An antibody at this site on the DUF3630 family protein from Alteromonadales faces a mixed chemical problem. Acidic side chains sit beside a leucine on one helix, another helix presents tyrosine and histidine rings, and the loops add more polar groups. Covering this surface means displacing water while offering those groups new partners.

The target sequence: MQQINKVDLENNNLLLITFKQMWDQDDISDLSELIFSQFDGARIIEAVTGADRQYYRFNYHNEYLILHFESYSNACWLEPEDQQSSEKIADIGRYLQHNII

The starting antibody Fv: VH: DVQLQESGPSLVKPSQTLSLTCSVTGDSITNLKWSWIRKFPGNRLEYMGYVSYDGVTRYNPSLKSRISITRDTSKNQYYLDLNSVTTEDTATYYCANGILQYWGQGTLVTVSA VL: DIVLTQSPATLSVTPGNSVSLSCRASQSVRFLLHWYQQKSHESPRLLIKYASILESGIPSRFRGRGRGTRFRLSINSVETEDFGMYFCQQSRSFPSTFGGGTKLEIK

Folding the sequences together gives this model.
């Protein structure tokens, strides 16, 4: 099972999520399940699968967030959908880092 | 390292409110999800509910009419209130963080007339 | 609620031998299953998280495996300090639930 390696706040606006091992597109279902297991009660609004990217738009505690996966670059990040959620992103980053690592 | 310590009465009378405190050291309660779990005689464990880093709570439906979890961030403490207890609420009560990595020592609460 | 059924209820073993404990879920929990040890008068101790990930500080003789509805905890070459209760716990569906436990005791 994959593990989150670290969660880094970038530009006070987005959380870079790295995993301990390389992953590919077939792993995204498990990676998203691991991350959503930390957001108990989150409501998925939209899930989109493209050729190189997948994303999940969701609501958690009245904040709107987008979880992105880009398999080519092995990138995963969480960003607020709007500026209101941007102020909460640092708290969410600390929570993820403390709760799952 | 994170440490949790339960405190409160060891004996509560039926119909009263069971009230427990969890004191947390080594991290701020605004950084994690904080849970209450109880263990009944006979080794059955029950997850009671949590308060999240931002103060949002969620309770086991079996208890939601009787349970309240609150916190005081200035004291780095969170609390359990369980209303209208019966002898069936006799258990060892634990506080624990997040993915239940760190647990308090547990406190036995006996409900008896 | 997701029901977790642990078997056997009691497992007697001579130190040095290996054992395997079972946990079955009433519906899929995928990999969101965790294992705990609890000795008398102590708090539960996390051993394995997410079915197979060894918690820091836990000896490598402990091993978890499984996915979906069937999970096992193995202990290679049981040591005297390993005796006690073992619980599985699922965190996929709220409320989180625990198995009834397996008592590991000296033969």
């Amino acid at each position: 099972m994959q593990q989150i390696n670290k969660v880094d706040l970038e530009n006070n606006n987005l959380l870079l999520i790295t995993f301990k091992q390389m992953w590919d597109q077939d792993d995204i279902s498990d990676l998203s399940e691991l991350i959503f297991s930390q957001f108990d009660g989150a409501r998925i609004i939209e899930a989109v699968t493209g050729a190189d990217r997948q994303y999940y738009r969701f609501n958690y505690h009245n904040e709107y967030l987008i979880l992105h996966f880009e398999s080519y670059s092995n990138a995963c990040w969480l960003e607020p959908e709007d500026q209101q959620s941007s102020e909460k992103i640092a708290d969410i980053g600390r929570y993820l880092q403390h709760n799952i690592i | 390292d994170v440490q949790l310590q339960e405190s409160g009465p060891s004996l509560v009378k039926p119909s009263q409110t069971l009230s427990l405190t969890c004191s947390v050291t080594g991290d701020s309660i605004t950084n994690l999800k904080w849970s209450w779990i109880r263990k009944f005689p006979g080794n059955r464990l029950e997850y009671m509910g949590y308060v999240s880093y931002d103060g949002v709570t969620r309770y086991n439906p079996s208890l939601k009419s009787r349970i309240s979890i609150t916190r005081d961030t200035s004291k780095n403490q969170y609390y359990l209130d369980l209303n209208s207890v019966t002898t069936e609420d006799t258990a060892t009560y634990y506080c624990a963080n997040g993915i239940l990595q760190y647990w308090g020592q547990g406190t036995l609460v006996t409900v008896s007339a | 609620d997701i029901v977790l059924t642990q078997s056997p209820a009691t497992l007697s073993v001579t130190p040095g031998n290996s054992v395997s404990l079972s946990c079955r879920a009433s519906q899929s929990v995928r990999f969101l299953l965790h294992w705990y040890q609890q000795k008398s008068h102590e708090s539960p101790r996390l051993l394995i998280k997410y079915a197979s990930i060894l918690e820091s500080g836990i000896p490598s003789r402990f091993r978890g495996r499984g996915r979906g509805t069937r999970f096992r905890l193995s202990i290679n070459s049981v040591e005297t300090e390993d005796f006690g209760m073992y619980f599985c716990q699922q965190s996929r569906s709220f409320p989180s639930t625990f198995g009834g436990g397996t008592k590991l005791e000296i033969k």

Numbering runs sequentially along each chain rather than by an antibody scheme. Every structure and outcome here reflects a computer model's view of the interface, not a laboratory measurement. Each mutant is compared with the baseline, the best design so far.

What happens with heavy-chain I99K + light-chain R92A? The modelled interface deteriorates sharply, leaving no reliable pose. The isoleucine only grazes target Q38 and N99, while the arginine forms a salt bridge with target E33. Losing that bridge could matter, as could adding charge to CDR-H3.

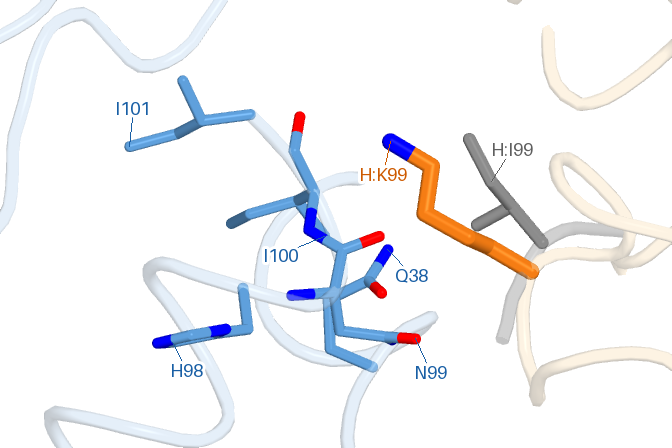
Heavy-chain I99K is overlaid on the baseline pose, with the old side chain gray, the new one orange, and target residues including Q38 and N99 blue. Throughout, dashed lines are the polar contacts of just the one model drawn; the discussion ignores those that don't recur across predictions.

How does heavy-chain L32I+Y50G with light-chain F31L+F94L fare? Computed binding goes far down, and placement becomes uncertain. In the baseline, heavy-chain L32 rests on target H98 and N99, light-chain F31 covers the area around target L34, and heavy-chain Y50 and light-chain F94 meet target D40. Removing the rings probably strips away substantial packing.

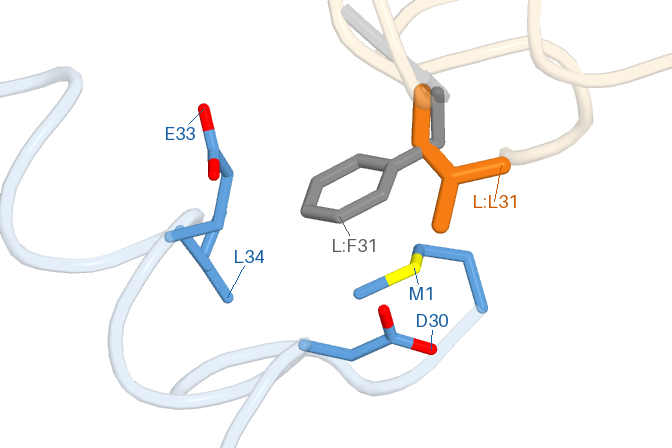
Light-chain F31L is overlaid on the baseline pose beside target M1, D30, E33 and L34.

What about heavy-chain D27S + light-chain I53V? The predicted effect is positive, and this mutant becomes the baseline. Serine gives up a hydrogen bond to target H98, while valine keeps isoleucine's contacts with target M1 and Q3. These contacts do not explain the gain.

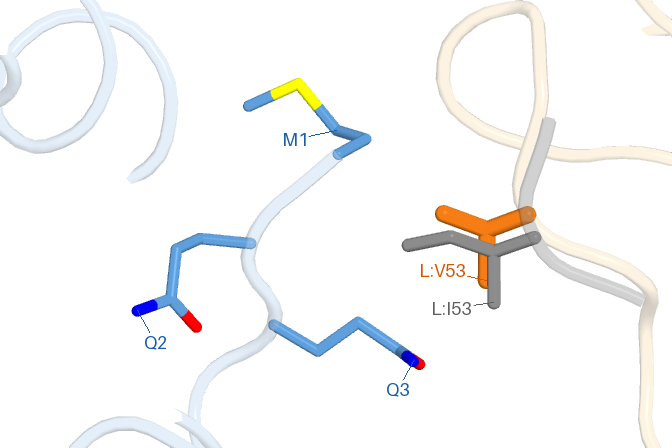
Light-chain I53V appears with target M1, Q2 and Q3.

What follows from heavy-chain S52T+D54G+V56I with light-chain L32F? The modelled interface deteriorates badly, with no dependable pose. The original heavy-chain residues lie around target H61, which accepts or donates a hydrogen bond with the aspartate, and the leucine sits against target E33 and S37. A lost bond or crowding could be responsible.

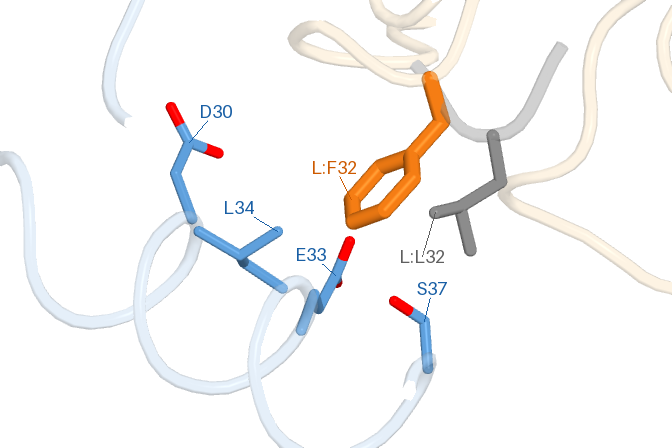
Light-chain L32F appears with target D30, E33, L34 and S37.

What does heavy-chain Y53I do alone? Computed binding drops steeply, and the antibody cannot be placed confidently. This CDR-H2 tyrosine lies against target Y60, D91 and Y95. Its broad, flat ring seems to suit that aromatic patch in a way branched isoleucine cannot.

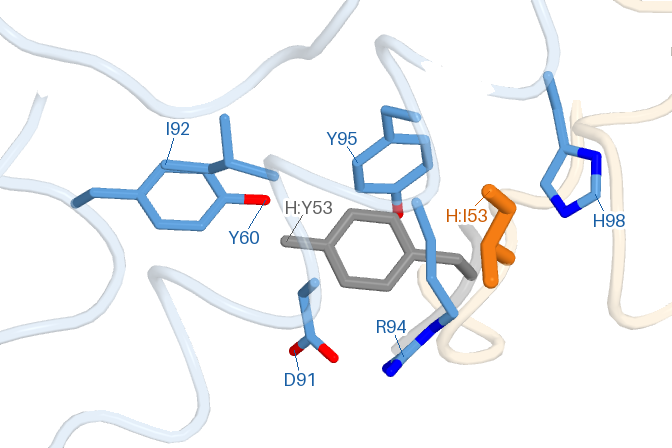
Heavy-chain Y53I is shown among target residues including Y60, D91 and Y95.

How about light-chain R30W+Y50G? The predicted effect is strongly negative, with an unresolved pose. The arginine forms salt bridges with target D30 and E33 and a hydrogen bond with S29. The tyrosine contacts target L34 and hydrogen-bonds to Q38. Tryptophan lacks the charge and glycine the side chain, so either change could contribute.

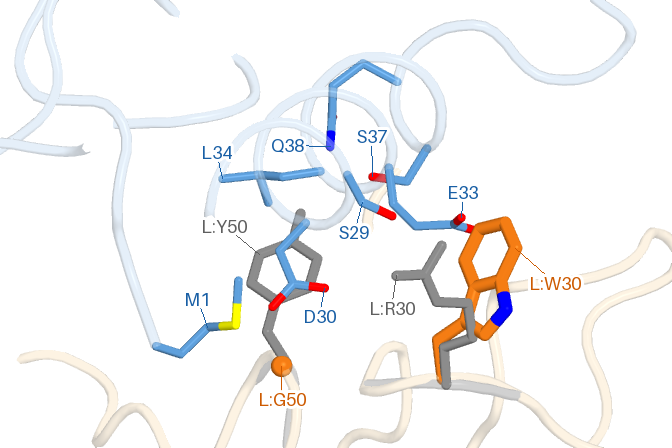
Light-chain R30W+Y50G is overlaid on the baseline pose near target S29, D30, E33, L34 and Q38.

Where does heavy-chain Y53D+R58P with light-chain Y50T+F94G lead? Computed binding falls a long way, and no trustworthy pose emerges. The changes remove the tyrosines facing target Y95 and L34, along with the arginine and phenylalanine at target D40. The new aspartate may also repel target D91.

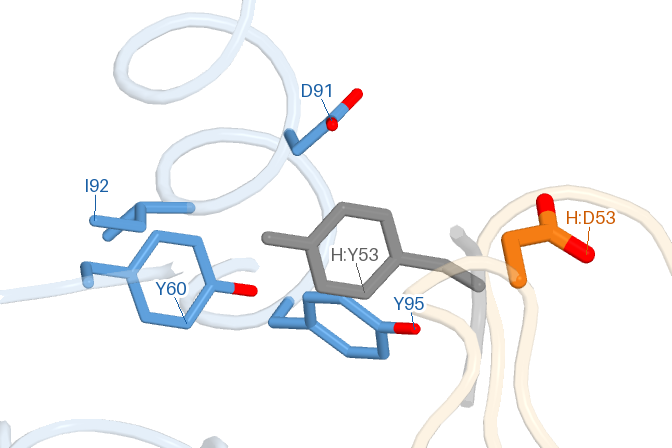
Heavy-chain Y53D appears with target Y60, D91, I92 and Y95.

What is the effect of heavy-chain I99T? The modelled interface deteriorates severely and loses its defined pose. The isoleucine only brushes target N99, so its contacts leave this sensitivity unexplained.

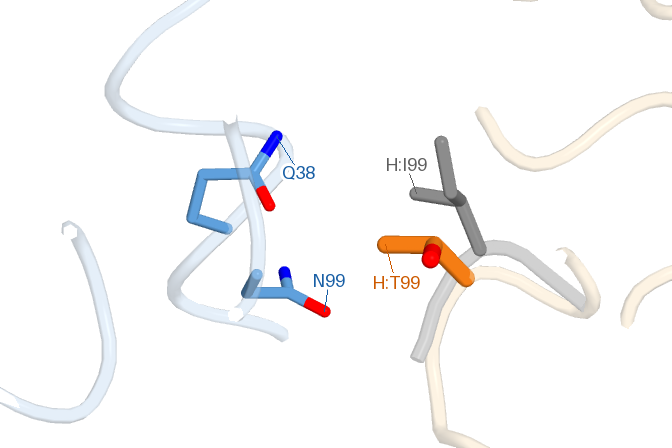
Heavy-chain I99T is overlaid on the baseline pose beside target Q38 and N99.

What comes of heavy-chain N31Q+Y50K+R58H with light-chain F31K? The predicted effect is heavily negative, and the pose is uncertain. The asparagine normally touches target H98, while the tyrosine and arginine bond to target D40. Lysine might suit the acids near light-chain F31, but probably replaces its packing against target M1 and L34 poorly.

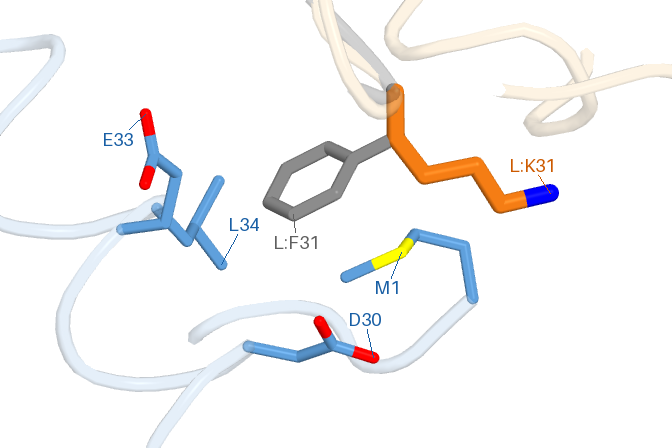
Light-chain F31K is overlaid on the baseline pose near target M1, D30, E33 and L34.

How does light-chain L32I+S52Y compare? Computed binding goes down sharply, without a credible pose. The leucine fits against target E33 and S37, and the serine just reaches target M1. Altered branching or the much larger tyrosine could disturb that fit.

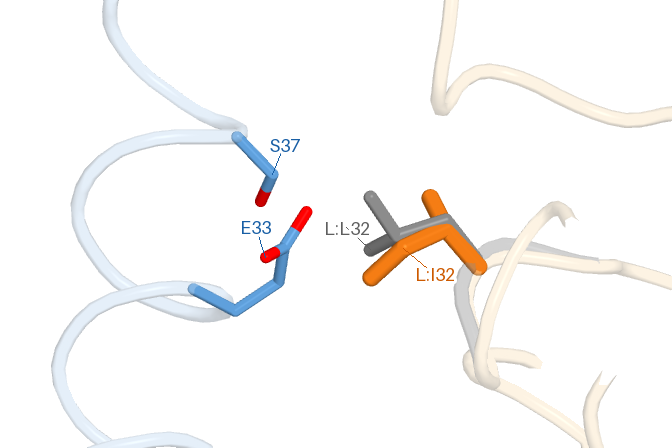
Light-chain L32I is overlaid on the baseline pose beside target E33 and S37.

And heavy-chain N31D + light-chain F94L? The modelled interface deteriorates greatly, leaving the new contacts unknown. The original residues lean on target H98 and D40, respectively. An added charge and a lost ring are both plausible causes.

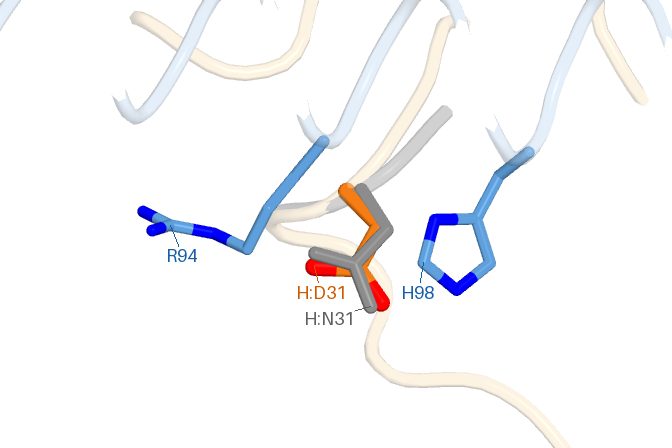
Heavy-chain N31D is overlaid on the baseline pose near target R94 and H98.

What happens with light-chain R30L by itself? The predicted effect is strongly negative, and placement is unreliable. Leucine cannot reproduce arginine's bonds to target S29, D30 and E33. Together with the earlier tryptophan mutant, this suggests that hydrophobic bulk cannot replace positive charge at this acidic patch.

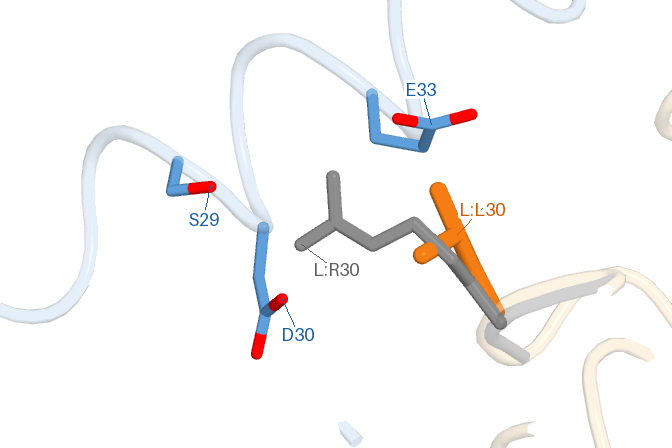
Light-chain R30L is overlaid on the baseline pose beside target S29, D30 and E33.

What does heavy-chain S27D+L32F+I99N with light-chain S52T bring? The modelled interface improves, making this the baseline. The restored aspartate regains its hydrogen bond to target H98, and phenylalanine rests on that histidine, though without leucine's packing on target N99. The new asparagine hydrogen-bonds to the backbone of target N99, and the backbone of heavy-chain N31 also bonds to that residue. Threonine, like serine, merely skims target M1. Better polar pairing may explain the gain, but no change can take sole credit.

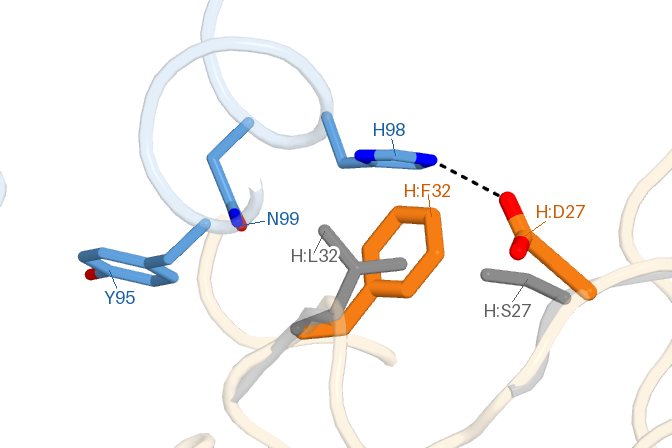
Heavy-chain L32F+S27D appears with target Y95, H98 and N99.

How does heavy-chain K33N play out? Computed binding goes up, and the change joins the baseline. The CDR-H1 lysine hardly engages target D40, Y95 or N99, whereas asparagine packs against Y95 and hydrogen-bonds to it. A short, neutral amide apparently fits better here. Elsewhere, heavy-chain F32 now meets target N99, and light-chain K49 bonds to the backbone of target I101.

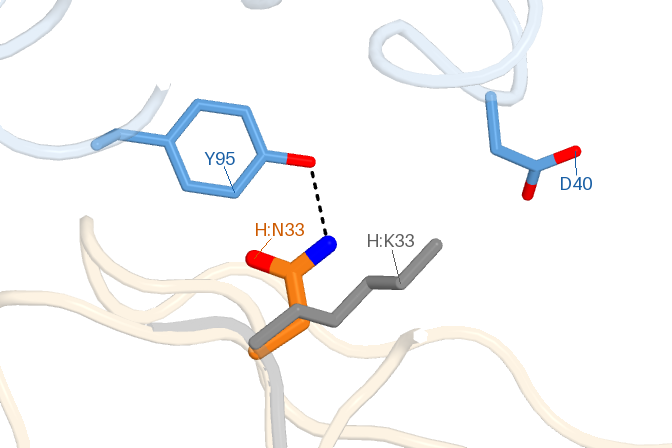
Heavy-chain K33N is shown with target D40 and Y95.

What about heavy-chain S52N + light-chain L32Y? The modelled interface deteriorates sharply, with no settled pose. The serine has only glancing contact with target H61, while the leucine sits on target E33 and S37. Mutants carrying phenylalanine or isoleucine there also fare badly, hinting that leucine's particular shape matters.

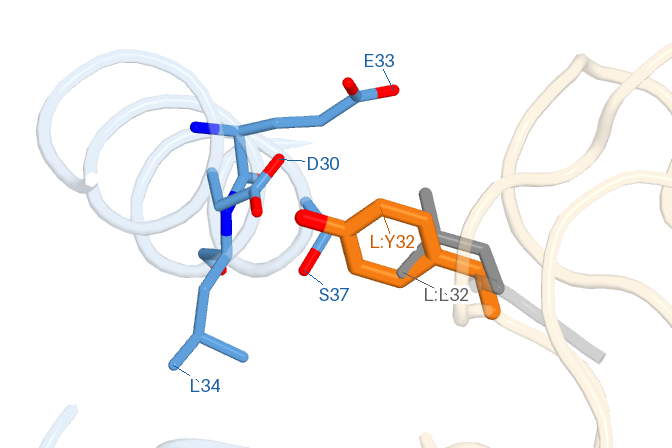
Light-chain L32Y appears with target D30, E33, L34 and S37.

What does light-chain K49F+Y50H do? The predicted effect is roughly neutral, so the baseline stays. Phenylalanine keeps the framework lysine's packing against target I101 but loses its hydrogen bond. Histidine contacts target I101, whereas tyrosine contacts L34. The new packing may offset the losses.

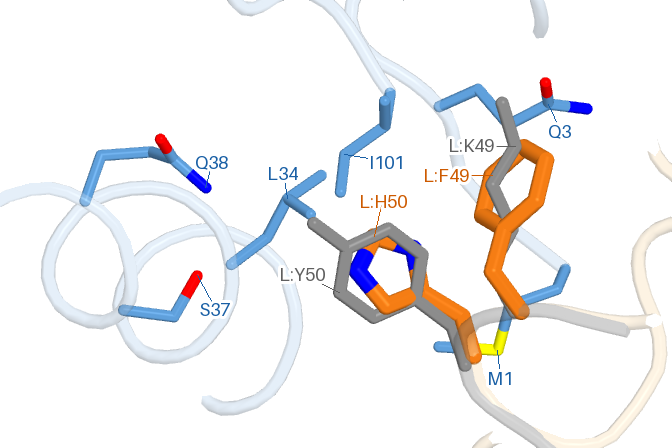
Light-chain K49F+Y50H is shown with target residues including L34, Q38 and I101.

How does heavy-chain N31Q with light-chain R30L+F31L+L32Y fare? Computed binding goes far down, and the pose is again unclear. The asparagine normally engages target H98 and N99, while the CDR-L1 residues line the helix bearing target D30 and E33. Light-chain R30L is damaging alone in an earlier baseline and may be explanation enough.

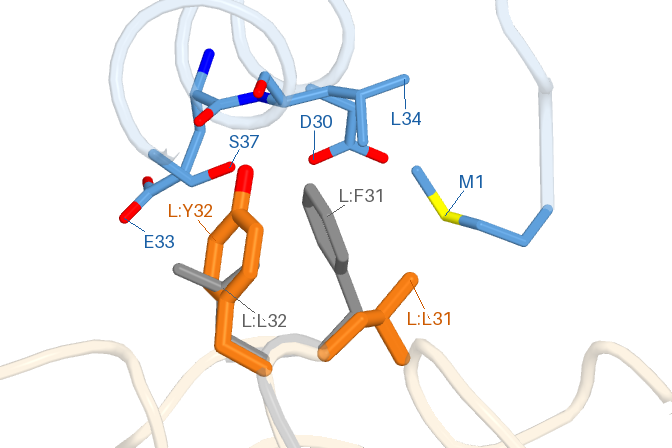
Light-chain F31L+L32Y is overlaid on the baseline pose near target M1, D30, E33, L34 and S37.

The best design overall carries heavy-chain L32F+K33N+I99N and light-chain S52T+I53V, with heavy-chain D27 back as it began. Its modelled interface is confident and greatly improved over the start. In this structure, heavy-chain N99 hydrogen-bonds to target Q38.

Its sequence: VH: DVQLQESGPSLVKPSQTLSLTCSVTGDSITNFNWSWIRKFPGNRLEYMGYVSYDGVTRYNPSLKSRISITRDTSKNQYYLDLNSVTTEDTATYYCANGNLQYWGQGTLVTVSA VL: DIVLTQSPATLSVTPGNSVSLSCRASQSVRFLLHWYQQKSHESPRLLIKYATVLESGIPSRFRGRGRGTRFRLSINSVETEDFGMYFCQQSRSFPSTFGGGTKLEIK

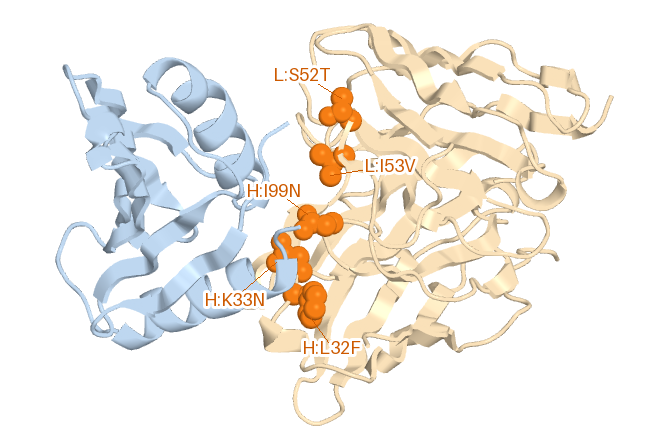
The whole final complex shows the target in pale blue, the binder in pale orange, and side chains that differ from the start as orange spheres.

The predictions favor positive charge facing the target's acids. Light-chain R30 at target D30 and E33 has the most direct support, with further salt bridges from light-chain R67 and R92, and from heavy-chain R58 at target D40. They also favor an aromatic ring at heavy-chain Y53, against target Y60 and Y95, and a short amide at heavy-chain N33 to pair with target Y95.

Evidence from combined changes is less certain, but supports heavy-chain N31, F32 and N99 near the target's C-terminal end, light-chain F31 and L32 along the acidic helix, and the rings of heavy-chain Y50 and light-chain F94 at target D40. The predictions argue against making light-chain R30 hydrophobic, removing the heavy-chain Y53 ring, or assuming that a light contact is free to vary: at heavy-chain position 99, asparagine belongs to the best design, yet threonine sends computed binding far down.